Scientist: The target is an HPt domain-containing protein from a Saprospiraceae bacterium: MEILIDLKLIREIVFRDDQLLKEMLDEWIQDSDLKMNAILEMVKANHTERLFNKIHELKTNFSMIHCPQGIQSCEQIIGFIERQDALDTLELNQLKLILSNVKKQLLNQIEHIK

The starting binder is an antibody Fv, numbered sequentially along each chain: VH: EVQLQESGPSLVKPSQTLSLTCSVTGDSFTGDYWSWIRKFPGNKLEYMGYIDSDGDTDYHPSLKSRISITRDTSKNQYYLQLNSVTTEDTATYYCASYKNDVWGAGTTVTVSS VL: DIVLTQSPATLSVTPGDSVSLSCRASQSVDFELHWYQQKSHESPRLLIKYTSRSVSGIPSRFSGSGSGTDFTLSINSVETEDFGMYFCQQNFFVPFTFGGGTKLEIK

Here is the predicted structure of the unmutated complex.
Amino acid sequence: MEILIDLKLIREIVFRDDQLLKEMLDEWIQDSDLKMNAILEMVKANHTERLFNKIHELKTNFSMIHCPQGIQSCEQIIGFIERQDALDTLELNQLKLILSNVKKQLLNQIEHIK
Amino acid sequence: EVQLQESGPSLVKPSQTLSLTCSVTGDSFTGDYWSWIRKFPGNKLEYMGYIDSDGDTDYHPSLKSRISITRDTSKNQYYLQLNSVTTEDTATYYCASYKNDVWGAGTTVTVSS
Amino acid sequence: DIVLTQSPATLSVTPGDSVSLSCRASQSVDFELHWYQQKSHESPRLLIKYTSRSVSGIPSRFSGSGSGTDFTLSINSVETEDFGMYFCQQNFFVPFTFGGGTKLEIK
């Protein structure tokens, strides 16, 4: 399945400055990696309130790049937490794979900025 | 340009606490996360843990009970504390910047009676 | 923890030879596999990130390939400055882990 992104918002923020675009995409990747890793650790530690907040932060990152699959995956996990349902590895693996795909797309964009 | 330099004792006795400082100089300090890595005799590398820009840490499970990574952003310094050391903690210790792909020069710490 | 197994442990080559270094992960790390070089008396230096992506300032004779569990670092026409240790590293799962290393030495 194709994971969609739209960088229109970020491009508007940078006013055609290619170096600033590269920096913002690099920051997006790094920040999202850190948040994903923190989410995985918070699930292991059963830190439910911190987990809820971190997933909302990652959802915001997907919103910045208009990635509906990332947004929906985060919303699904938030729903499990709000319903106090058991959160299993399937949902976390899906989110991780979506992030991996988005990172590949962003790294390709960065490579074309020279 | 970002530069990292480790400092601290080169000799620590068993059961004591190893305390190291990573001093960061150069460009921006924001948005990064800072790691401690060590290299044992025999060239084995171990990723010990990191602290991110929000102050959240993650530690190697084998070290979790005795490691602490902290920061003082006003001094551009990051700290490693490793409690209850044994001779197996003898290693060269590096701090590293993830965002800038930069490592410090390393500091060798020997744990010996 | 993800175990990264590097092979061979030692490669003895003559400058000008082309070599391949293997890194195998105990479970898939997707494309999140990175390669470092460490020469004697130096800190590690990033050579290749994300399996195959070039790093600024690294000679083009270094390249990477693979995916999932099997990864390769290739050095076309080894030069005398290339001798030293090579480590793979994954950051897909915490804790981040390194391979045991491959020593590249002169024959």
């Amino acid at each position: 399945m194709e994971i969609l992104i739209d960088l229109k918002l970020i491009r508007e923020i940078v006013f055609r400055d290619d170096q600033l675009l590269k920096e913002m995409l690099d920051e997006w990747i790094q920040d999202s990696d850190l948040k994903m890793n923190a989410i995985l650790e918070m699930v292991k530690a059963n830190h439910t309130e911190r987990l809820f907040n971190k997933i909302h932060e990652l959802k915001t990152n997907f919103s910045m790049i208009h990635c509906p699959q990332g947004i929906q995956s985060c919303e699904q996990i938030i729903g499990f937490i709000e319903r106090q349902d058991a959160l299993d590895t399937l949902e976390l693996n899906q989110l991780k794979l979506i992030l991996s795909n988005v990172k590949k797309q962003l790294l390709n964009q960065i490579e074309h900025i020279k | 340009e970002v530069q990292l330099q480790e400092s601290g004792p080169s000799l620590v006795k068993p059961s004591q606490t190893l305390s190291l400082t990573c001093s960061v100089t150069g460009d921006s300090f924001t948005g990064d996360y800072w790691s401690w890595i060590r290299k044992f005799p025999g060239n084995k590398l171990e990723y010990m843990g990191y602290i991110d820009s929000d102050g959240d840490t993650d530690y190697h499970p084998s070290l979790k009970s005795r490691i602490s990574i902290t920061r003082d952003t006003s001094k551009n310094q990051y700290y490693l504390q490793l409690n209850s050391v044994t001779t197996e903690d003898t290693a060269t210790y590096y701090c590293a910047s993830y965002k800038n792909d930069v490592w410090g020069a390393g500091t060798t710490v020997t744990v010996s009676s | 923890d993800i175990v990264l197994t590097q092979s061979p442990a030692t490669l003895s080559v003559t400058p000008g030879d082309s070599v391949s270094l293997s890194c195998r992960a105990s479970q898939s790390v997707d494309f999140e596999l990175h390669w470092y070089q460490q020469k004697s008396h130096e800190s590690p230096r990033l050579l290749i990130k994300y399996t195959s992506r070039s790093v600024s300032g690294i000679p083009s004779r270094f390249s990477g390939s693979g995916s999932g569990t099997d990864f390769t670092l290739s050095i076309n026409s080894v030069e005398t400055e290339d001798f030293g240790m090579y480590f793979c590293q994954q950051n897909f799962f915490v804790p981040f882990t390194f391979g045991g290393g491959t020593k590249l030495e002169i024959k």

Where do they meet?

Colleague: On a helical surface. Every structure and binding effect here is computed, not measured. I'll label binder residues heavy or light; the rest are the target's. Heavy Tyr33 rests on Leu34, while heavy Asp54, Asp56 and Lys64 form salt bridges with the target's Lys54, Arg50 and Glu41. Light Asp30 and Glu32 pair with the target's Lys104 and Lys103, and light-chain aromatics cover Lys96 and Leu107.

Scientist: How do you rate the first round, light Y50V/R53Y?

Colleague: Most likely very harmful to predicted binding, so the starting design remains the current lead. Both original CDR-L2 residues lie against Leu107, and light Arg53 also hydrogen-bonds to Asn108 and pairs with Glu111. The variant has no reliable pose, but valine has less reach and tyrosine cannot form that salt bridge, so either could be responsible.

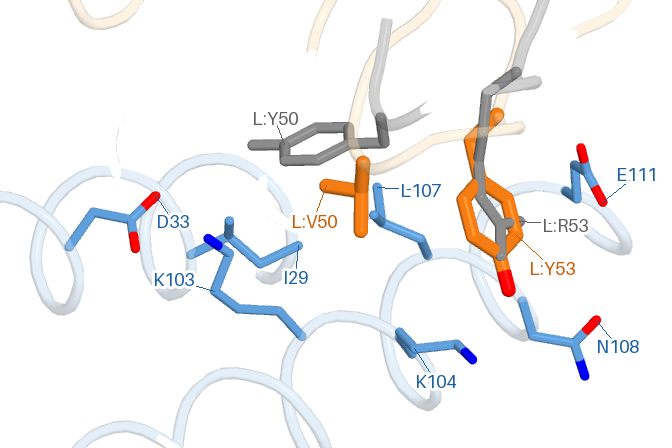
Light Y50V/R53Y near the target's Leu107, Asn108 and Glu111, with old side chains gray, new ones orange and target residues blue. Here and below, any dashes link polar atoms that lie close in one sampled model; the text counts only contacts that most of the models share.

Scientist: Does light F92A hurt or help?

Colleague: It hurts predicted binding and is dropped. Light Phe92, in CDR-L3, lies against Lys96 and makes a backbone hydrogen bond to it. The alanine variant cannot be placed confidently; presumably a methyl group covers too little of the lysine's hydrocarbon stem.

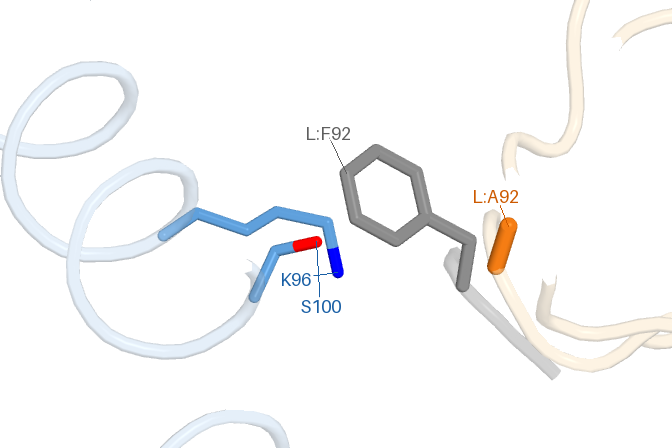
Light F92A beside the target's Lys96 and Ser100.

Scientist: Does the antibody bind better with light F92W?

Colleague: Yes, far better in the prediction, and this becomes the current lead. Tryptophan keeps both interactions with Lys96 and also reaches Leu97 and Ser100. Its broader ring probably covers this stretch of helix more fully. Elsewhere, heavy Asp58 stops packing against Glu41.

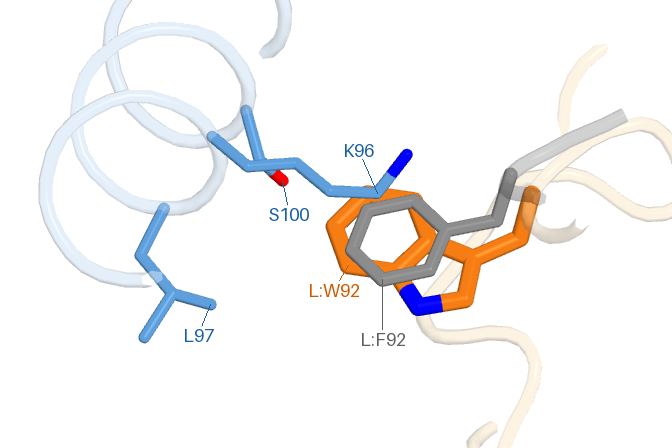
Light F92W with the target's Lys96, Leu97 and Ser100.

Scientist: Does heavy G31R make the association less stable?

Colleague: No, predicted stability is about the same, so it isn't kept. The CDR-H1 glycine only grazes Leu34, whereas arginine lies along Glu27 and Gln30, and light Phe31 gains contact with Ser100. Ordering a long, flexible side chain may cost what those contacts earn.

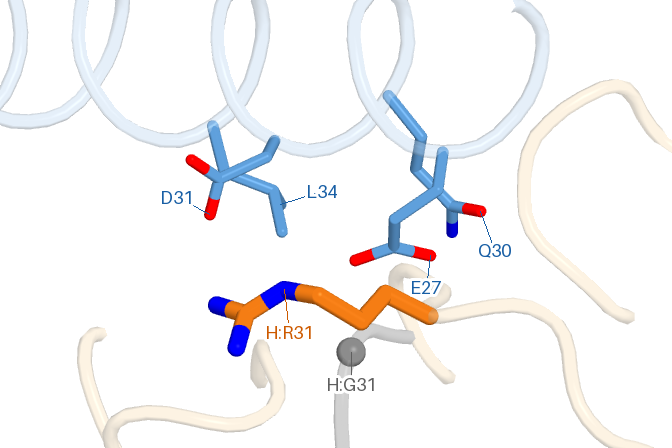
Heavy G31R near the target's Glu27, Gln30 and Leu34.

Scientist: Rate heavy Y33F/T57G with light F31W/Y50A.

Colleague: Very harmful, by the prediction, and the lead stands. Heavy Phe33 keeps Leu34 and adds Gln30, and light Trp31 adds packing and a hydrogen bond at Ser100. However, heavy Gly57 loses a faint touch on Glu41, and light Ala50 gives up Leu107. Heavy Tyr98 also leaves Gln30, and light Asp30 loses its bridge to Lys104. Uncovering Leu107 and breaking that bridge are plausible costs, though no substitution is isolated.

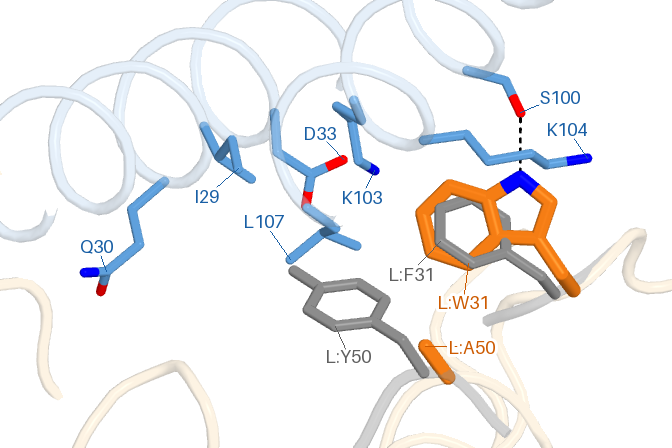
Light F31W/Y50A near the target's Ser100, Lys103, Lys104 and Leu107.

Scientist: Does heavy Y33V/Y98G help or hurt?

Colleague: Neither, as modelled, so the lead is unchanged. Heavy Val33 still meets Leu34. In CDR-H3, heavy Gly98 replaces the tyrosine's packing against Gln30 with a backbone hydrogen bond. Apparently neither ring is essential here.

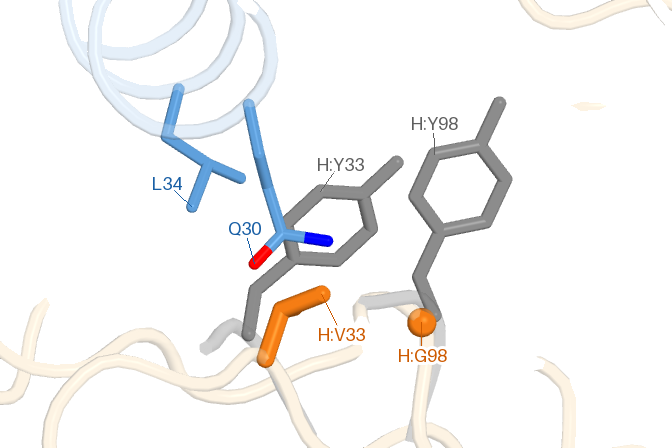
Heavy Y33V/Y98G beside the target's Gln30 and Leu34.

Scientist: Is binding better with heavy Y50W/D52L plus light F31Y/Y50I?

Colleague: No, it is predicted to be far worse, and the set is discarded. In the lead, heavy Tyr50 sits against Leu34 and heavy Asp52 skims it. Light Phe31 spans Lys103, Lys104 and Leu107, and light Tyr50 also meets Leu107. Without a trustworthy pose for the variant, crowding around Leu34 and poorer coverage of Leu107 are only guesses.

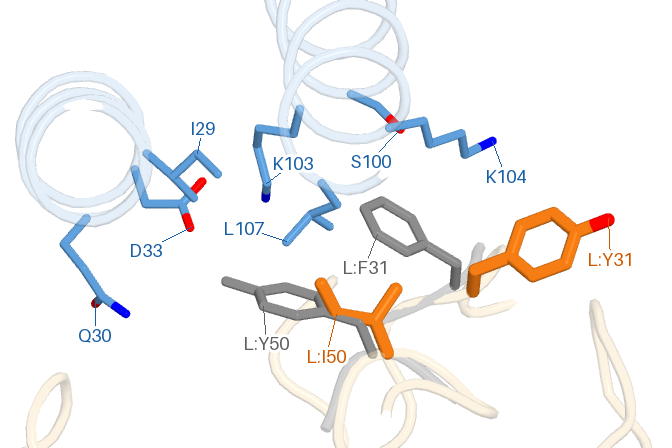
Light F31Y/Y50I laid onto the earlier design's pose, near the target's Lys103, Lys104 and Leu107.

Scientist: Does heavy Y98D with light W92L make the complex less stable?

Colleague: Yes, much less stable in the prediction, so neither is kept. The pair removes one ring from Gln30 and another from Lys96, Leu97 and Ser100, and the new arrangement is uncertain. Since heavy position 98 tolerates glycine in an earlier combination, I suspect the lost tryptophan or the added negative charge near an acidic helix.

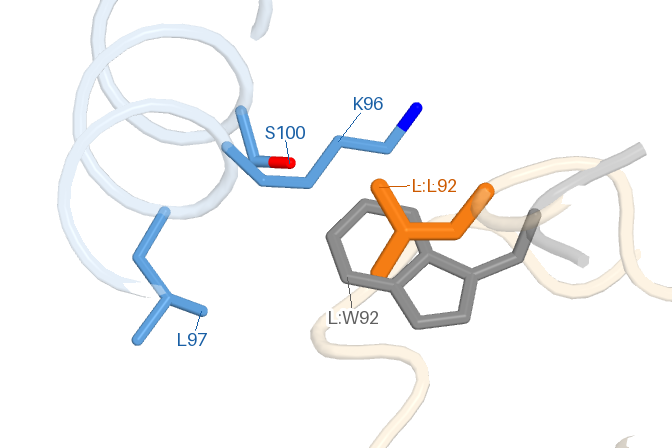
Light W92L with the target's Lys96, Leu97 and Ser100.

Scientist: How would you rate light F96Y?

Colleague: Beneficial to predicted binding, and it becomes the current lead. The CDR-L3 phenylalanine hardly reaches Asn37, while tyrosine hydrogen-bonds to it. Heavy Tyr50 gains a hydrogen bond to Asn37 too, and light Arg53 settles against Glu111. Giving the asparagine polar partners plausibly helps in this particular design.

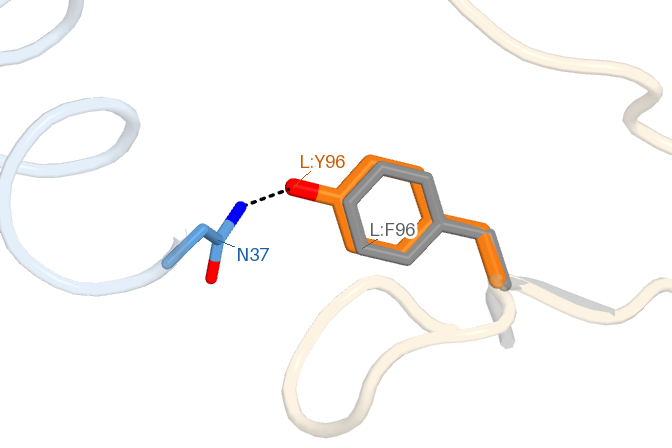
Light F96Y beside the target's Asn37.

Scientist: Say whether heavy D52S/Y98F hurts or helps.

Colleague: Neither, by the computation, and the lead stays. Heavy Ser52 touches Leu34 as the aspartate does. Heavy Tyr98 lies against Gln30 and Leu34, while phenylalanine only brushes Gln30, suggesting that this packing contributes little.

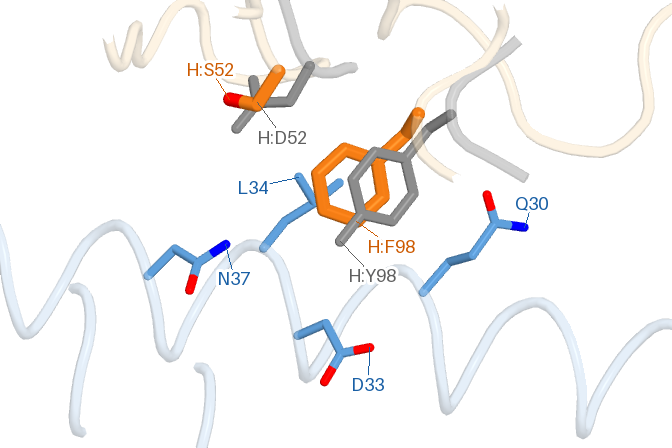
Heavy D52S/Y98F near the target's Gln30, Asp33, Leu34 and Asn37.

Scientist: Does heavy Y33A/G55L give better binding?

Colleague: Yes, better as predicted, and both enter the current lead. Heavy Ala33 retains Leu34 but gives up the tyrosine's packing on Gln30 and hydrogen bond to Asp31. Heavy position 55, in CDR-H2, makes no lasting target contact as glycine or leucine. These contacts don't explain the gain, and neither substitution can take the credit alone.

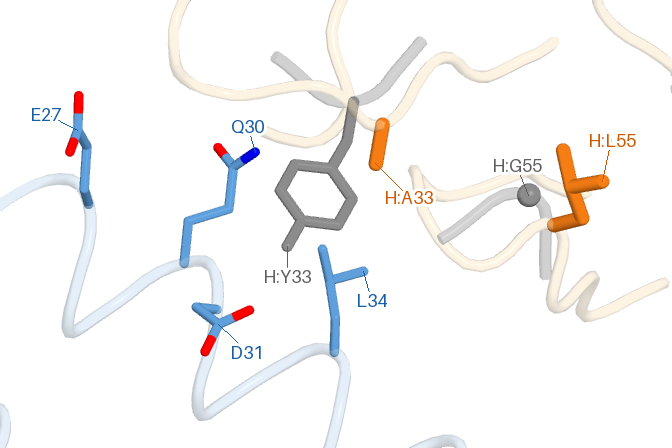
Heavy Y33A/G55L with the target's Gln30, Asp31 and Leu34.

Scientist: Is the association less stable with heavy Y98F and light F31E?

Colleague: No, computed stability is similar, and the lead holds. Heavy Phe98 keeps Gln30 and Leu34 but lacks the hydrogen bond that the tyrosine now makes to Asn37. In CDR-L1, light Glu31 lies against Lys104 as phenylalanine does, with no salt bridge despite the opposite charges. Light Val94 gains contact with Asn37 while light Phe93 loses Lys96, so small changes may cancel.

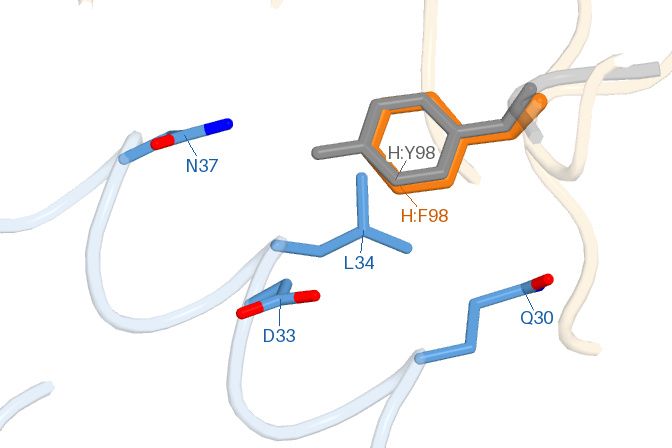
Heavy Y98F near the target's Gln30, Leu34 and Asn37.

Scientist: Rate heavy D52S on its own.

Colleague: Most likely neutral for predicted binding, so it isn't adopted in this round. Either side chain contacts Leu34, which has no obvious use for a charge. Heavy Asp54 ends up near the like-charged Asp31, and heavy Tyr98 loses its bond to Asn37, without evident net cost.

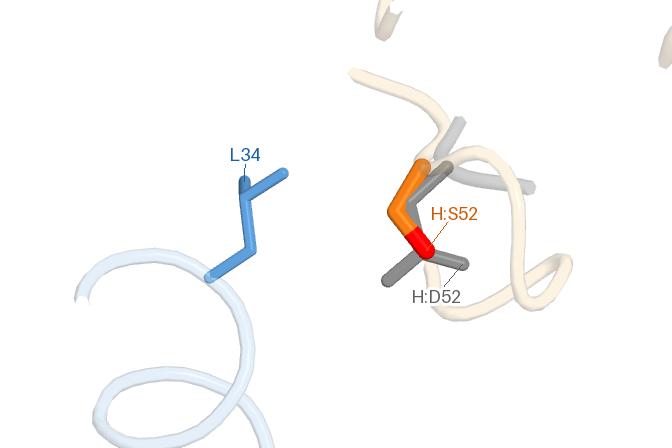
Heavy D52S beside the target's Leu34.

Scientist: Does heavy G31D with light Y96P help or hurt?

Colleague: Neither, in the prediction, so the lead remains. Heavy position 31 only skims Gln30 either way. Light Pro96 loses the hydrogen bond to Asn37, and light Phe93 comes off Lys96. The contacts don't show why this is tolerated, but that bond seems dispensable in this background.

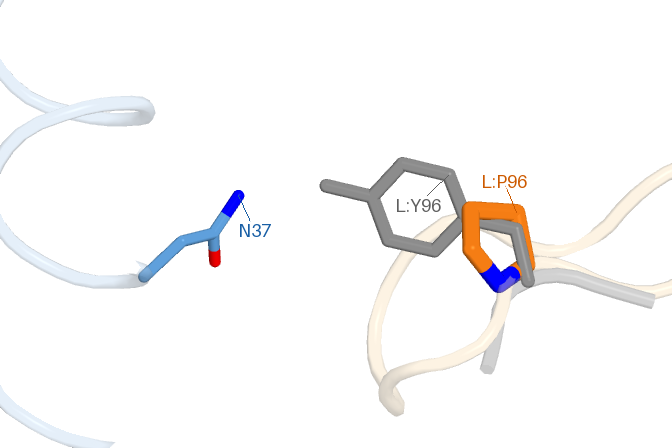
Light Y96P near the target's Asn37.

Scientist: Does the antibody bind better with heavy D52S/D58I and light F31E/V94L?

Colleague: Yes, predicted binding improves, making this the current lead. Heavy Asp58, in CDR-H2, sits near the similarly negative Glu41; isoleucine removes that repulsion and nestles against Asn37 and Glu41. Light Leu94 packs against Asn37, which valine scarcely reaches. Heavy Ser52 and light Glu31 keep their contacts with Leu34 and Lys104. Meanwhile, heavy Tyr98 trades its Asn37 bond for contact with Asp33, heavy Asp54 nears Asp31, and light Phe93 leaves Lys96.

Heavy D52S is neutral alone and light F31E is neutral in a pair, so I infer that heavy D58I, light V94L or both matter most.

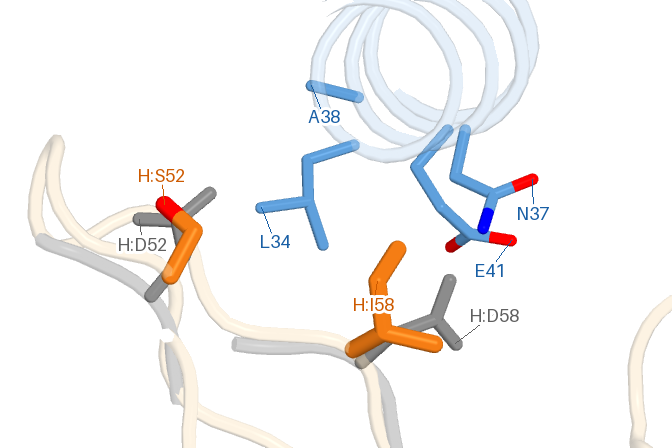
Heavy D52S/D58I with the target's Leu34, Asn37, Ala38 and Glu41.

Scientist: Does light Y96F make the association less stable?

Colleague: No, modelled stability hardly moves, and tyrosine stays. Phenylalanine loses the hydrogen bond to Asn37, but heavy Tyr98 regains one, and light Tyr50 picks up Lys103. Another partner for Asn37 may make the hydroxyl replaceable here, despite its earlier benefit.

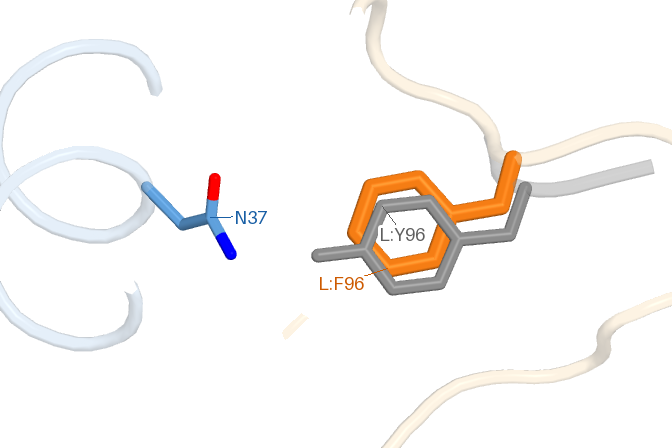
Light Y96F beside the target's Asn37.

Scientist: What is your rating of heavy Y98W?

Colleague: Neutral for expected binding, and it isn't retained. Tryptophan covers Gln30, Asp33 and Leu34, just as tyrosine does. The larger ring apparently finds nothing more to grip.

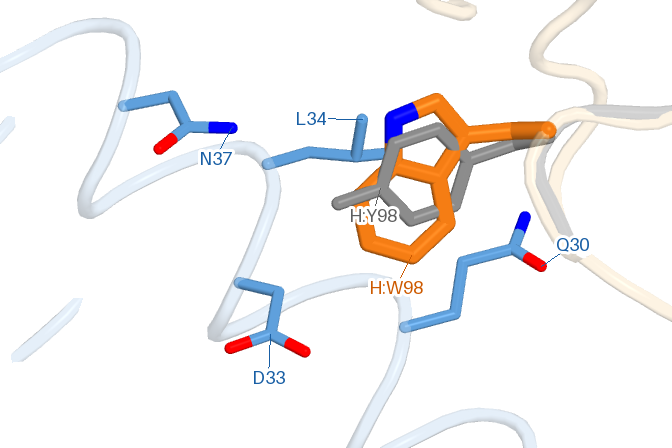
Heavy Y98W near the target's Gln30, Asp33 and Leu34.

Scientist: Does heavy S53L with light E31D hurt or help?

Colleague: Neither, as computed, so the lead is unchanged. Heavy Ser53 just brushes the target's Asp31, and leucine makes no consistent contact. Light Asp31 still reaches Lys104 despite being shorter than glutamate, so little seems to change at the interface.

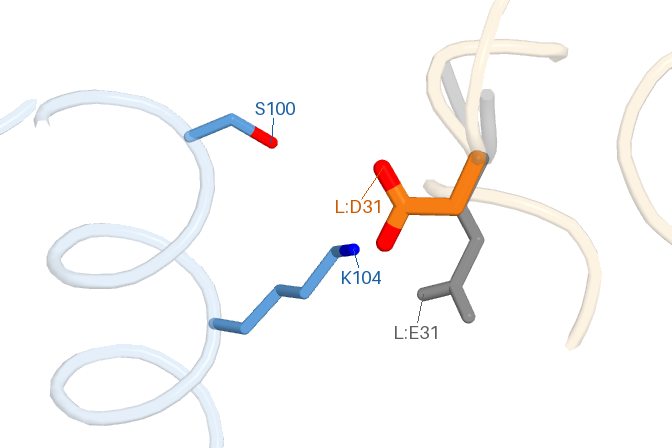
Light E31D beside the target's Ser100 and Lys104.

Scientist: Which design comes out best overall?

Colleague: The one carrying heavy Y33A/D52S/G55L/D58I and light F31E/F92W/V94L/F96Y. Its interface is modelled with confidence, and it is predicted to bind far better than the start: VH: EVQLQESGPSLVKPSQTLSLTCSVTGDSFTGDAWSWIRKFPGNKLEYMGYISSDLDTIYHPSLKSRISITRDTSKNQYYLQLNSVTTEDTATYYCASYKNDVWGAGTTVTVSS VL: DIVLTQSPATLSVTPGDSVSLSCRASQSVDEELHWYQQKSHESPRLLIKYTSRSVSGIPSRFSGSGSGTDFTLSINSVETEDFGMYFCQQNWFLPYTFGGGTKLEIK

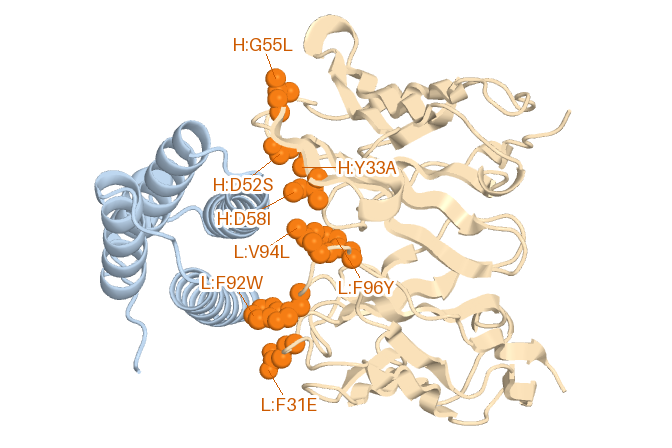
The whole final complex, with the target pale blue, the binder pale orange and side chains that differ from the start as orange spheres.

Scientist: What does this target want from a binder?

Colleague: The predictions favor a broad aromatic at light position 92, with tryptophan covering Lys96, Leu97 and Ser100. Around Asn37 and Glu41, they favor the combination containing nonpolar heavy Ile58 and light Leu94. Heavy Tyr50 and light Tyr96 supply hydrogen bonds to Asn37, though the latter's value depends on its surroundings.

The favored design also keeps complementary charges: heavy Asp54 and Asp56 face the target's Lys35, Arg50 and Lys54, light Asp30 and Glu32 face its Lys104 and Lys103, and heavy Lys64 meets Glu41. Those binder residues are never varied, so their importance is inferred. Heavy positions 33 and 98 and light position 31 accept quite different side chains.

The predictions argue against shrinking light position 92 and against disturbing light Tyr50 and light Arg53 over Leu107 and Glu111. Every variant lacking light Tyr50 fares far worse, although always alongside other substitutions.